# Fitting a nanobody to a DUF4258 protein

The site on this alphaproteobacterial DUF4258 domain-containing protein mixes two kinds of chemistry. Its strands expose nonpolar side chains among polar groups and arginines, so a binder must cover the greasy patches while replacing any hydrogen bonds to water that it displaces.

Target sequence: MAFSMTRHARERTTARNIPPMIVEMIVEYGDSRECGAGARSYVLTGNSMRAIRKVAGKEIAKVIEPYRTQKAYVIENAGRIITAAFAYTH

Starting nanobody (VHH), numbered sequentially: QVQLQESGGGLVQAGGSLRLSCAASGTTFRFNVVGWYRQAPGKEREFVATIVNNGDTNYADSVKGRFTISRDNAKNTVYLQMNSLKPEDTAVYYCAVFDLRRLLSDDPLLYWGQGTQVTVSS

The predicted pose of the binder on its target:
């Protein structure tokens, strides 16, 4: 099952603790909003997980769900991913 | 109330160094993403560097290798060490925090300091 969007983040991400595939899923399916100064944030929500399950199947959704519950996030600035990490590490 | 106060700006000759500081109240830098942005006259505010809650750093290509962002968690302070300064680095430098407590809320995520002027003469 290929992701329907090949919009694969233009940044191949250098985030060391979030796998590139997960960064792509957060950007593609996550809720996003403008932060100012060209920055945009992305985070997985329940709606994100429903969309992932529908498009990519339940097994992939099970792999992604821990990243939602641990609040993995991405911040992009001007087309470049500048941050991908967990919001809370405890 | 998130409050950020920058310091350390000034006038410096090309090739010189400056260290900027940003102290915060109302937020804890070690749990958040802290960055430096800059704005030259007539230009948009642009990204310079970030330090992530996990300690990872990222830099704009124009400053990579010359600038270093760091964090002192005990002092709730972030620094920008700027080496090999060029006239093109002249700008107001702003400390910014992405307050991760706001990731899923309608409140603003990004908060700014008042800025500190850096002027690099040739």
């Amino acid at each position: 099952m290929a992701f329907s969007m090949t919009r694969h983040a233009r940044e191949r991400t250098t985030a060391r603790n979030i796998p590139p595939m997960i960064v792509e899923m957060i950007v593609e399916y996550g809720d996003s909003r403008e932060c100012g100064a060209g920055a945009r944030s992305y985070v997985l929500t329940g709606n994100s997980m429903r969309a992932i399950r529908k498009v990519a199947g339940k097994e992939i959704a099970k792999v992604i769900e821990p990243y939602r519950t641990q609040k993995a996030y991405v911040i992009e600035n001007a087309g470049r991913i500048i941050t991908a990490a967990f919001a809370y590490t405890h | 109330q998130v409050q950020l106060q920058e310091s350390g700006g000034g006038l410096v000759q090309a090739g010189g160094s400056l260290r900027l500081s940003c102290a915060a109240s109302g937020t804890t830098f070690r749990f958040n993403v802290v960055g430096w942005y800059r704005q030259a006259p007539g230009k948009e505010r642009e990204f310079v560097a970030t330090i992530v809650n996990n300690g990872d750093t990222n830099y704009a290509d124009s400053v990579k290798g010359r600038f270093t962002i760091s964090r002192d968690n005990a002092k709730n302070t972030v620094y920008l060490q700027m080496n090999s300064l060029k006239p093109e680095d002249t700008a107001v430098y702003y400390c910014a925090v992405f307050d991760l407590r706001r990731l899923l809320s309608d409140d603003p995520l990004l908060y700014w300091g008042q800025g500190t002027q850096v002027t690099v003469s040739s």

Nothing here is measured: all structures and effects on binding are computed predictions.

At the start, the binder's CDR3 loop lies across target C35, V43 and Y73. CDR2 meets target R16 and the strand running from R80 to F86, while framework residues touch A37, N77 and I82. Each trial alters the incumbent, the best design so far, and is compared with it.

## Trial 1: N54D

The N54D variant is predicted to be a worse binder than the starting design. This CDR2 asparagine only grazes target N17 and A85, and the aspartate merely brushes R16 and A85. Binder F31 gains contact with target Y88, but the new charge finds no firm partner, which may explain the loss. N54 stays.

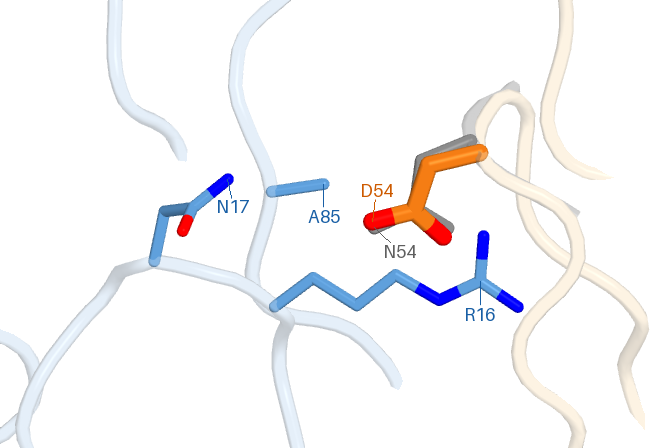
N54D near target R16, N17 and A85, with the old side chain gray, the new one orange and target residues blue. Only one of the repeated predictions is pictured each time, with dashes for its possible hydrogen bonds; the discussion ignores those that don't recur across predictions.

## Trial 2: L104Y

With L104Y, the binder is predicted to hold the target more tightly. In CDR3, leucine rests against target V43. Tyrosine keeps that contact, reaches T45 and K71, and hydrogen-bonds to the L44 backbone, while binder L103 also settles against V43. A longer side chain with a polar tip seems to suit this spot. Y104 joins the incumbent.

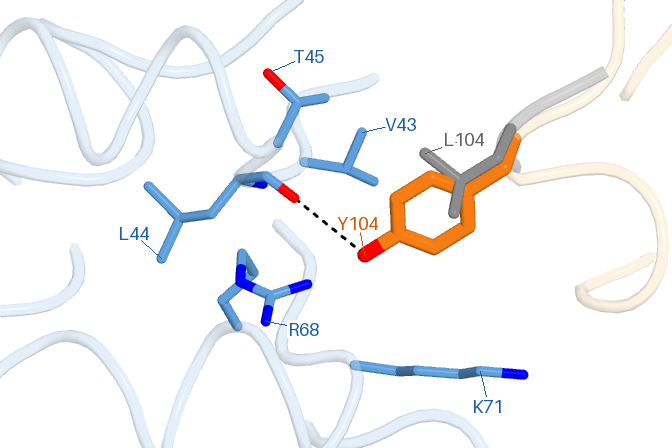
L104Y with target V43, L44, T45, R68 and K71.

## Trial 3: V52N

Think of V52N as a predicted upgrade to binding. The CDR2 valine leans on target T83, whereas asparagine hydrogen-bonds to it, plausibly a better match for a hydroxyl. Binder V33 now packs against T83, and binder N58 gains a bond to the target's I81 backbone. N52 is carried forward.

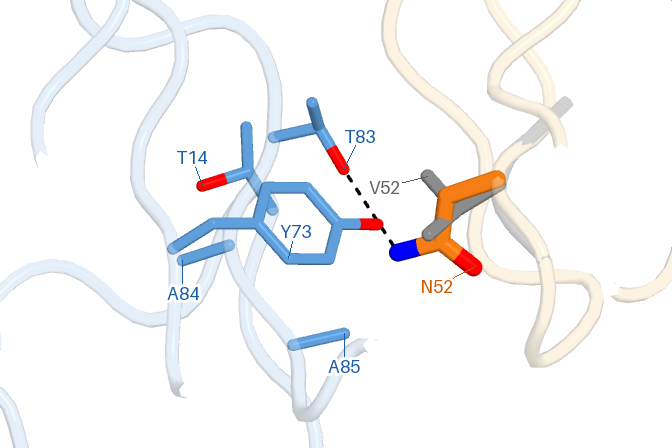
V52N with target T14, Y73, T83, A84 and A85.

## Trial 4: L100R/D106S

The computed affinity of L100R/D106S comes out far behind the incumbent's. In CDR3, L100 lies against target Y73 and A87, but arginine retains only A87. Position 106 hardly meets target R33 in either form. Binder N52 gains contacts, yet V33 loses target Y73 and I75, and binder F47 loses I82. Disrupted nonpolar packing is a likely cause, though the substitutions cannot be judged separately. Both are dropped.

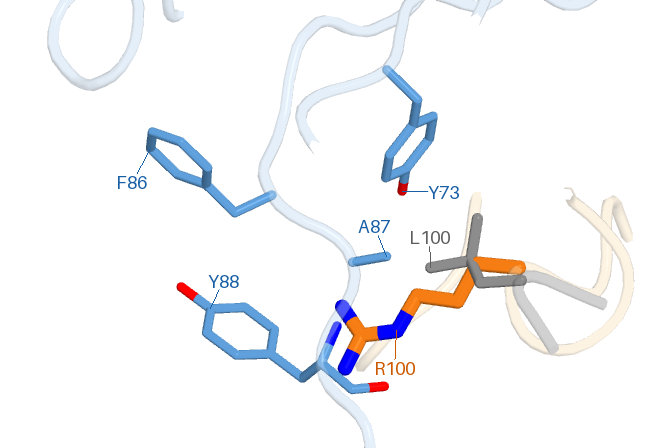
L100R with target Y73, F86, A87 and Y88.

## Trial 5: Y104R

The Y104R variant is predicted to bind about as well as the incumbent. Arginine gives up the packing on target V43 and K71 but keeps the L44 backbone bond. It adds another to the backbone of R68, at the price of nearby like charge. Reaching the backbone may therefore matter more than having a ring. Binder N58 and Y59 also lose their bonds to target R80. Y104 remains.

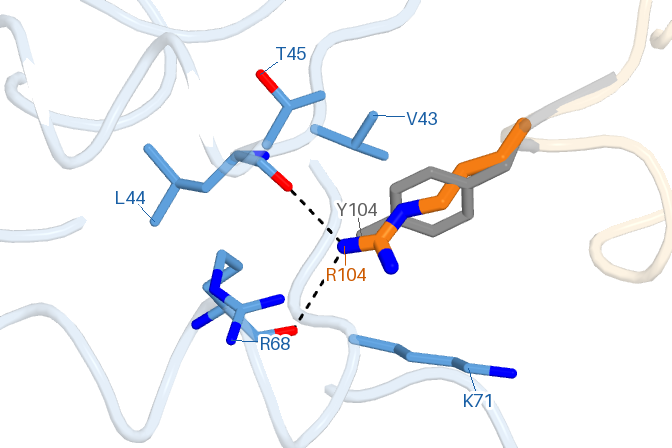
Y104R with target V43, L44, T45, R68 and K71.

## Trial 6: N58S

With N58S, the modelled binder appears to bind about as tightly. This CDR2 asparagine touches target T14 and I82 and hydrogen-bonds to R80 and the I81 and I82 backbone. Serine preserves only the interactions with I82, and binder Y59 lets go of R80. The lost contacts seem dispensable, but the incumbent keeps N58.

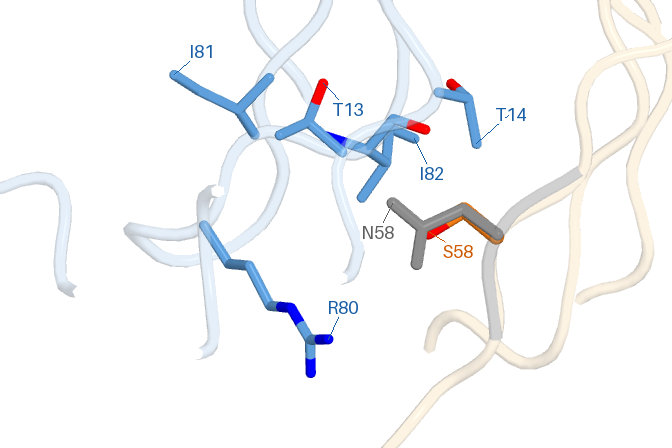
N58S with target T13, T14, R80, I81 and I82.

## Trial 7: L103G

L103G is a large predicted downgrade to binding. The CDR3 leucine covers target V43 and Y73, while glycine just skims R33. Removing the side chain probably uncovers that patch and may loosen the loop. Binder N58 and Y59 again release target R80, but that carried no evident cost in trial 5. L103 stays.

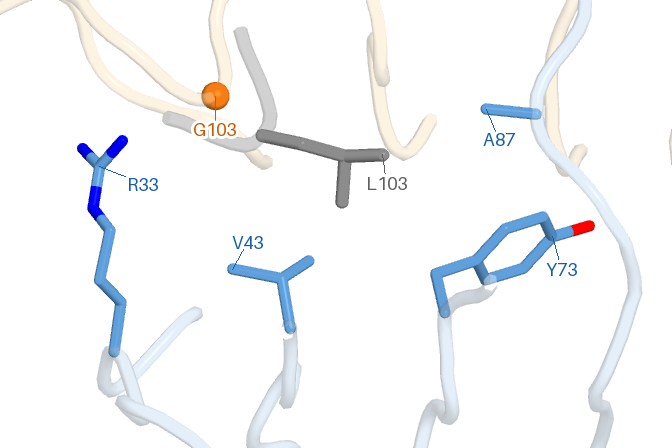
L103G with target R33, V43, Y73 and A87.

## Trial 8: T50I/N54D

The predicted affinity of T50I/N54D comes out ahead. In CDR2, T50 scarcely reaches target I82, whereas isoleucine packs against it, pairing nonpolar surfaces. D54 hydrogen-bonds to target N17, which asparagine only grazed. Binder D56 gains contacts with target T14 and the R16 backbone, while binder N58 loses its I81 bond.

It is tempting to credit I50, since N54D alone fared worse in trial 1. However, the background has changed and D54 now has a partner, so the gain belongs to the pair. Both enter the incumbent.

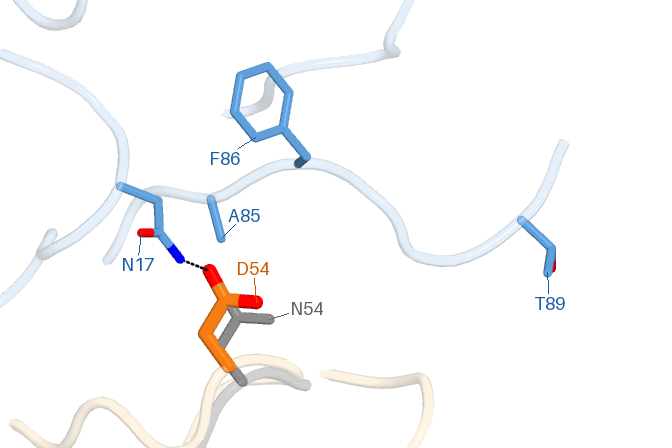
N54D with target N17, A85, F86 and T89.

## Trial 9: N52T

The N52T variant is predicted to be a far worse binder than the incumbent. N52 now hydrogen-bonds to target T83 and the A84 backbone, while threonine makes only glancing contact with Y73 and T83. Binder V33 also loses target I75, and D54 loses N17. Threonine branches close to the backbone like the original valine, which suggests that this position needs the reach and geometry of the amide as well as polarity. N52 is retained.

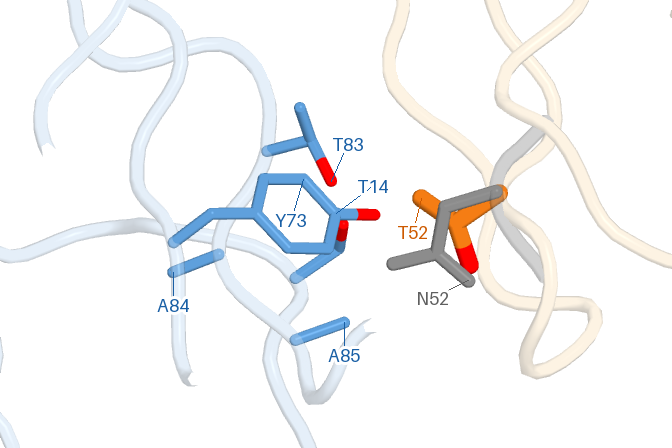
N52T with target T14, Y73, T83, A84 and A85.

## Trial 10: F31M/L103Y

With F31M/L103Y, predicted binding is weaker. In CDR1, methionine packs against target Y88, which phenylalanine only brushed. Y103 keeps target V43 but leaves Y73 for D31, S32 and R33, forming hydrogen bonds there. Its neighbor Y104 loses target V43 and the L44 bond. The bulkier ring may unseat this part of CDR3, although M31 could contribute. Neither substitution is kept.

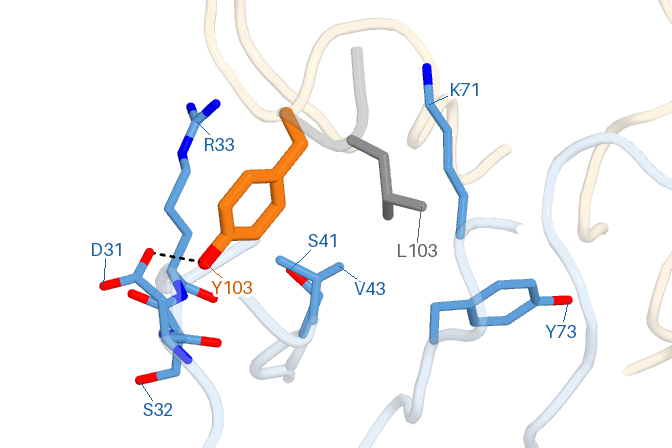
L103Y with target D31, S32, R33, S41, V43, K71 and Y73.

## Trial 11: F31V

Think of F31V as roughly neutral for predicted binding. Valine rests against target Y88 more firmly than phenylalanine does, yet brings no clear benefit, suggesting that this CDR1 contact contributes little. F31 stays.

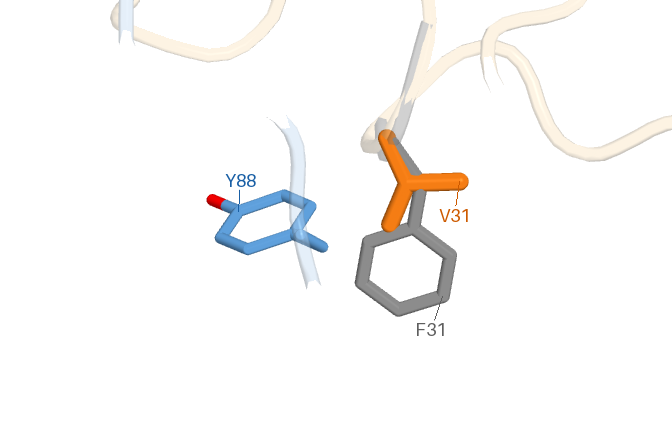
F31V beside target Y88.

## Trial 12: R30H

The modelled affinity of R30H comes out about even. Neither side chain at this CDR1 position makes lasting contact with the target, which probably explains the indifference. Elsewhere, binder T57 gains a backbone bond to target T14 as binder N58 loses touch with it. R30 remains.

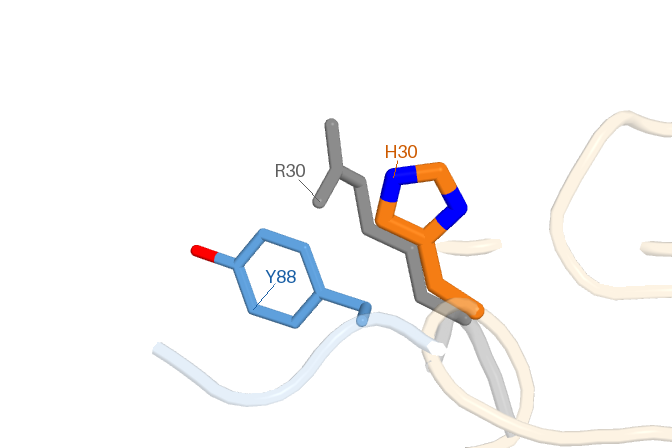
R30H shown with target Y88.

## Trial 13: L103I

The L103I variant is expected to be about as good a binder as the incumbent. Isoleucine covers target V43 and Y73 as leucine does, so a similarly sized aliphatic side chain seems sufficient here. The incumbent keeps L103.

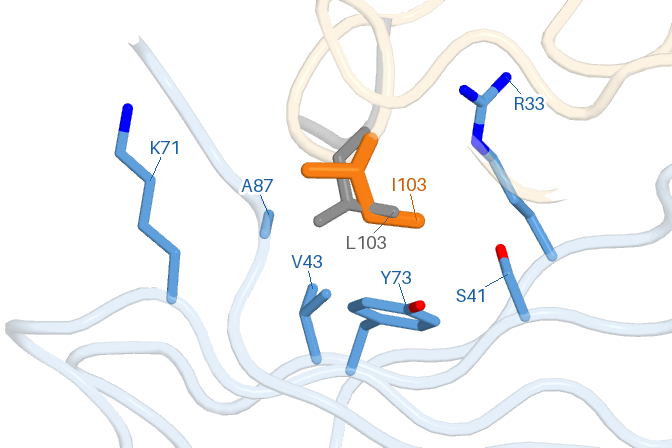
L103I with target R33, S41, V43, K71, Y73 and A87.

## Trial 14: N58D/Y104G

With N58D/Y104G, the binder appears in the model to bind less tightly. D58 exchanges the asparagine's contacts, including those with target I82, for salt bridges to R12 and R80, while binder D61 loses its own bridge to R80. G104 forfeits the K71 packing and L44 bond and barely reaches V43, which binder L103 also loses. The new salt bridges may not repay those losses, but neither substitution is tested alone. Both are discarded.

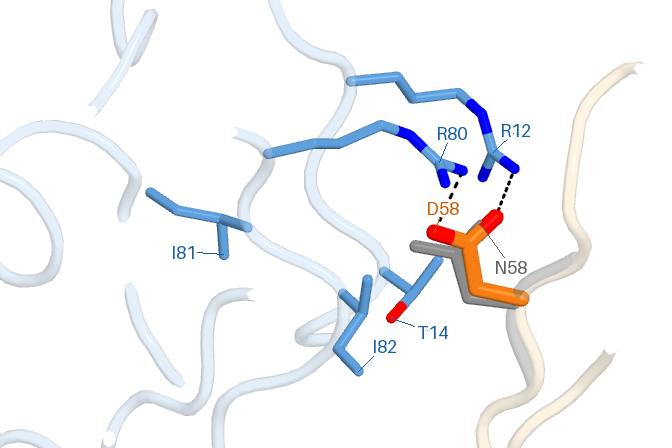
N58D with target R12, T14, R80, I81 and I82.

## Trial 15: F31H

F31H is a roughly neutral substitution for computed binding. Histidine gives up even the faint contact with target Y88, again suggesting that little depends on this position. F31 is retained.

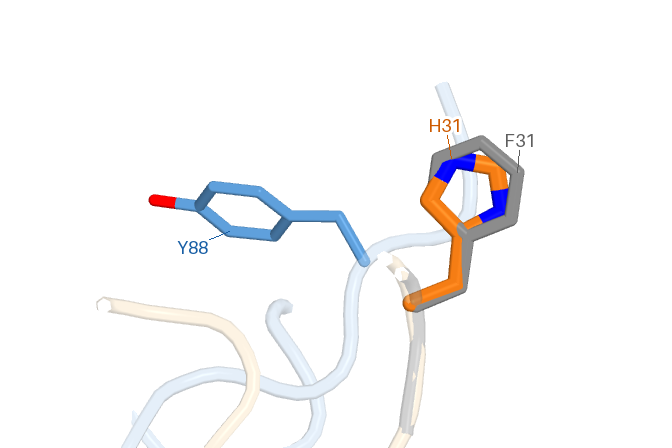
F31H shown with target Y88.

## Trial 16: Y59W

The predicted affinity of Y59W comes out about level with the incumbent's. In CDR2, Y59 bonds through its backbone to target R80, whereas tryptophan instead lies against R12. Binder K64 is also no longer near the like charge of R80. These changes may cancel, or may each matter little. Y59 stays.

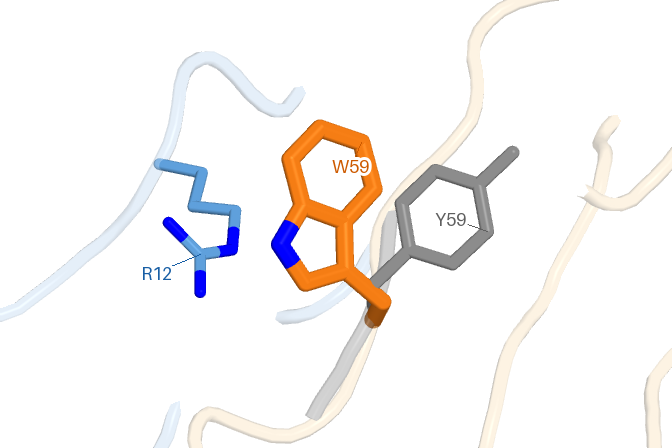
Y59W beside target R12.

## What this target wants from a binder

The best design carries T50I/V52N/N54D/L104Y. It is predicted to bind far better than the start, with a confidently modelled interface.

Final sequence: QVQLQESGGGLVQAGGSLRLSCAASGTTFRFNVVGWYRQAPGKEREFVAIINNDGDTNYADSVKGRFTISRDNAKNTVYLQMNSLKPEDTAVYYCAVFDLRRLYSDDPLLYWGQGTQVTVSS

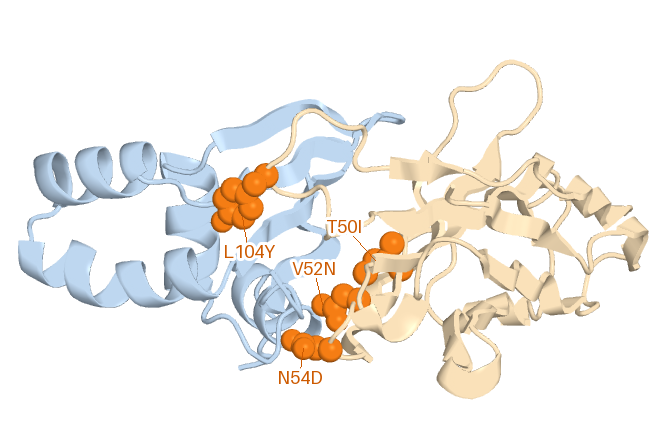
The final complex, with the target pale blue, the binder pale orange and side chains that differ from the start as orange spheres.

The predictions favor nonpolar cover over target V43, Y73, I75 and I82. Binder position 103 suits leucine or isoleucine, and L100 is best left against Y73. Binder V33, F47 and F98 supply further packing, though they are never varied.

Around that core, the predictions favor polar groups with the right reach: asparagine at binder position 52 for target T83 and the A84 backbone, and tyrosine or arginine at 104 for the L44 backbone. I50 and D54 are supported as a pair, meeting target I82 and N17. Binder positions 30, 31, 58 and 59 tolerate the single substitutions tried.

The predictions argue against glycine at 103 and valine or threonine at 52. They also suggest caution with charge that lacks a partner, and with new polar contacts that come at the expense of packing on V43 and Y73.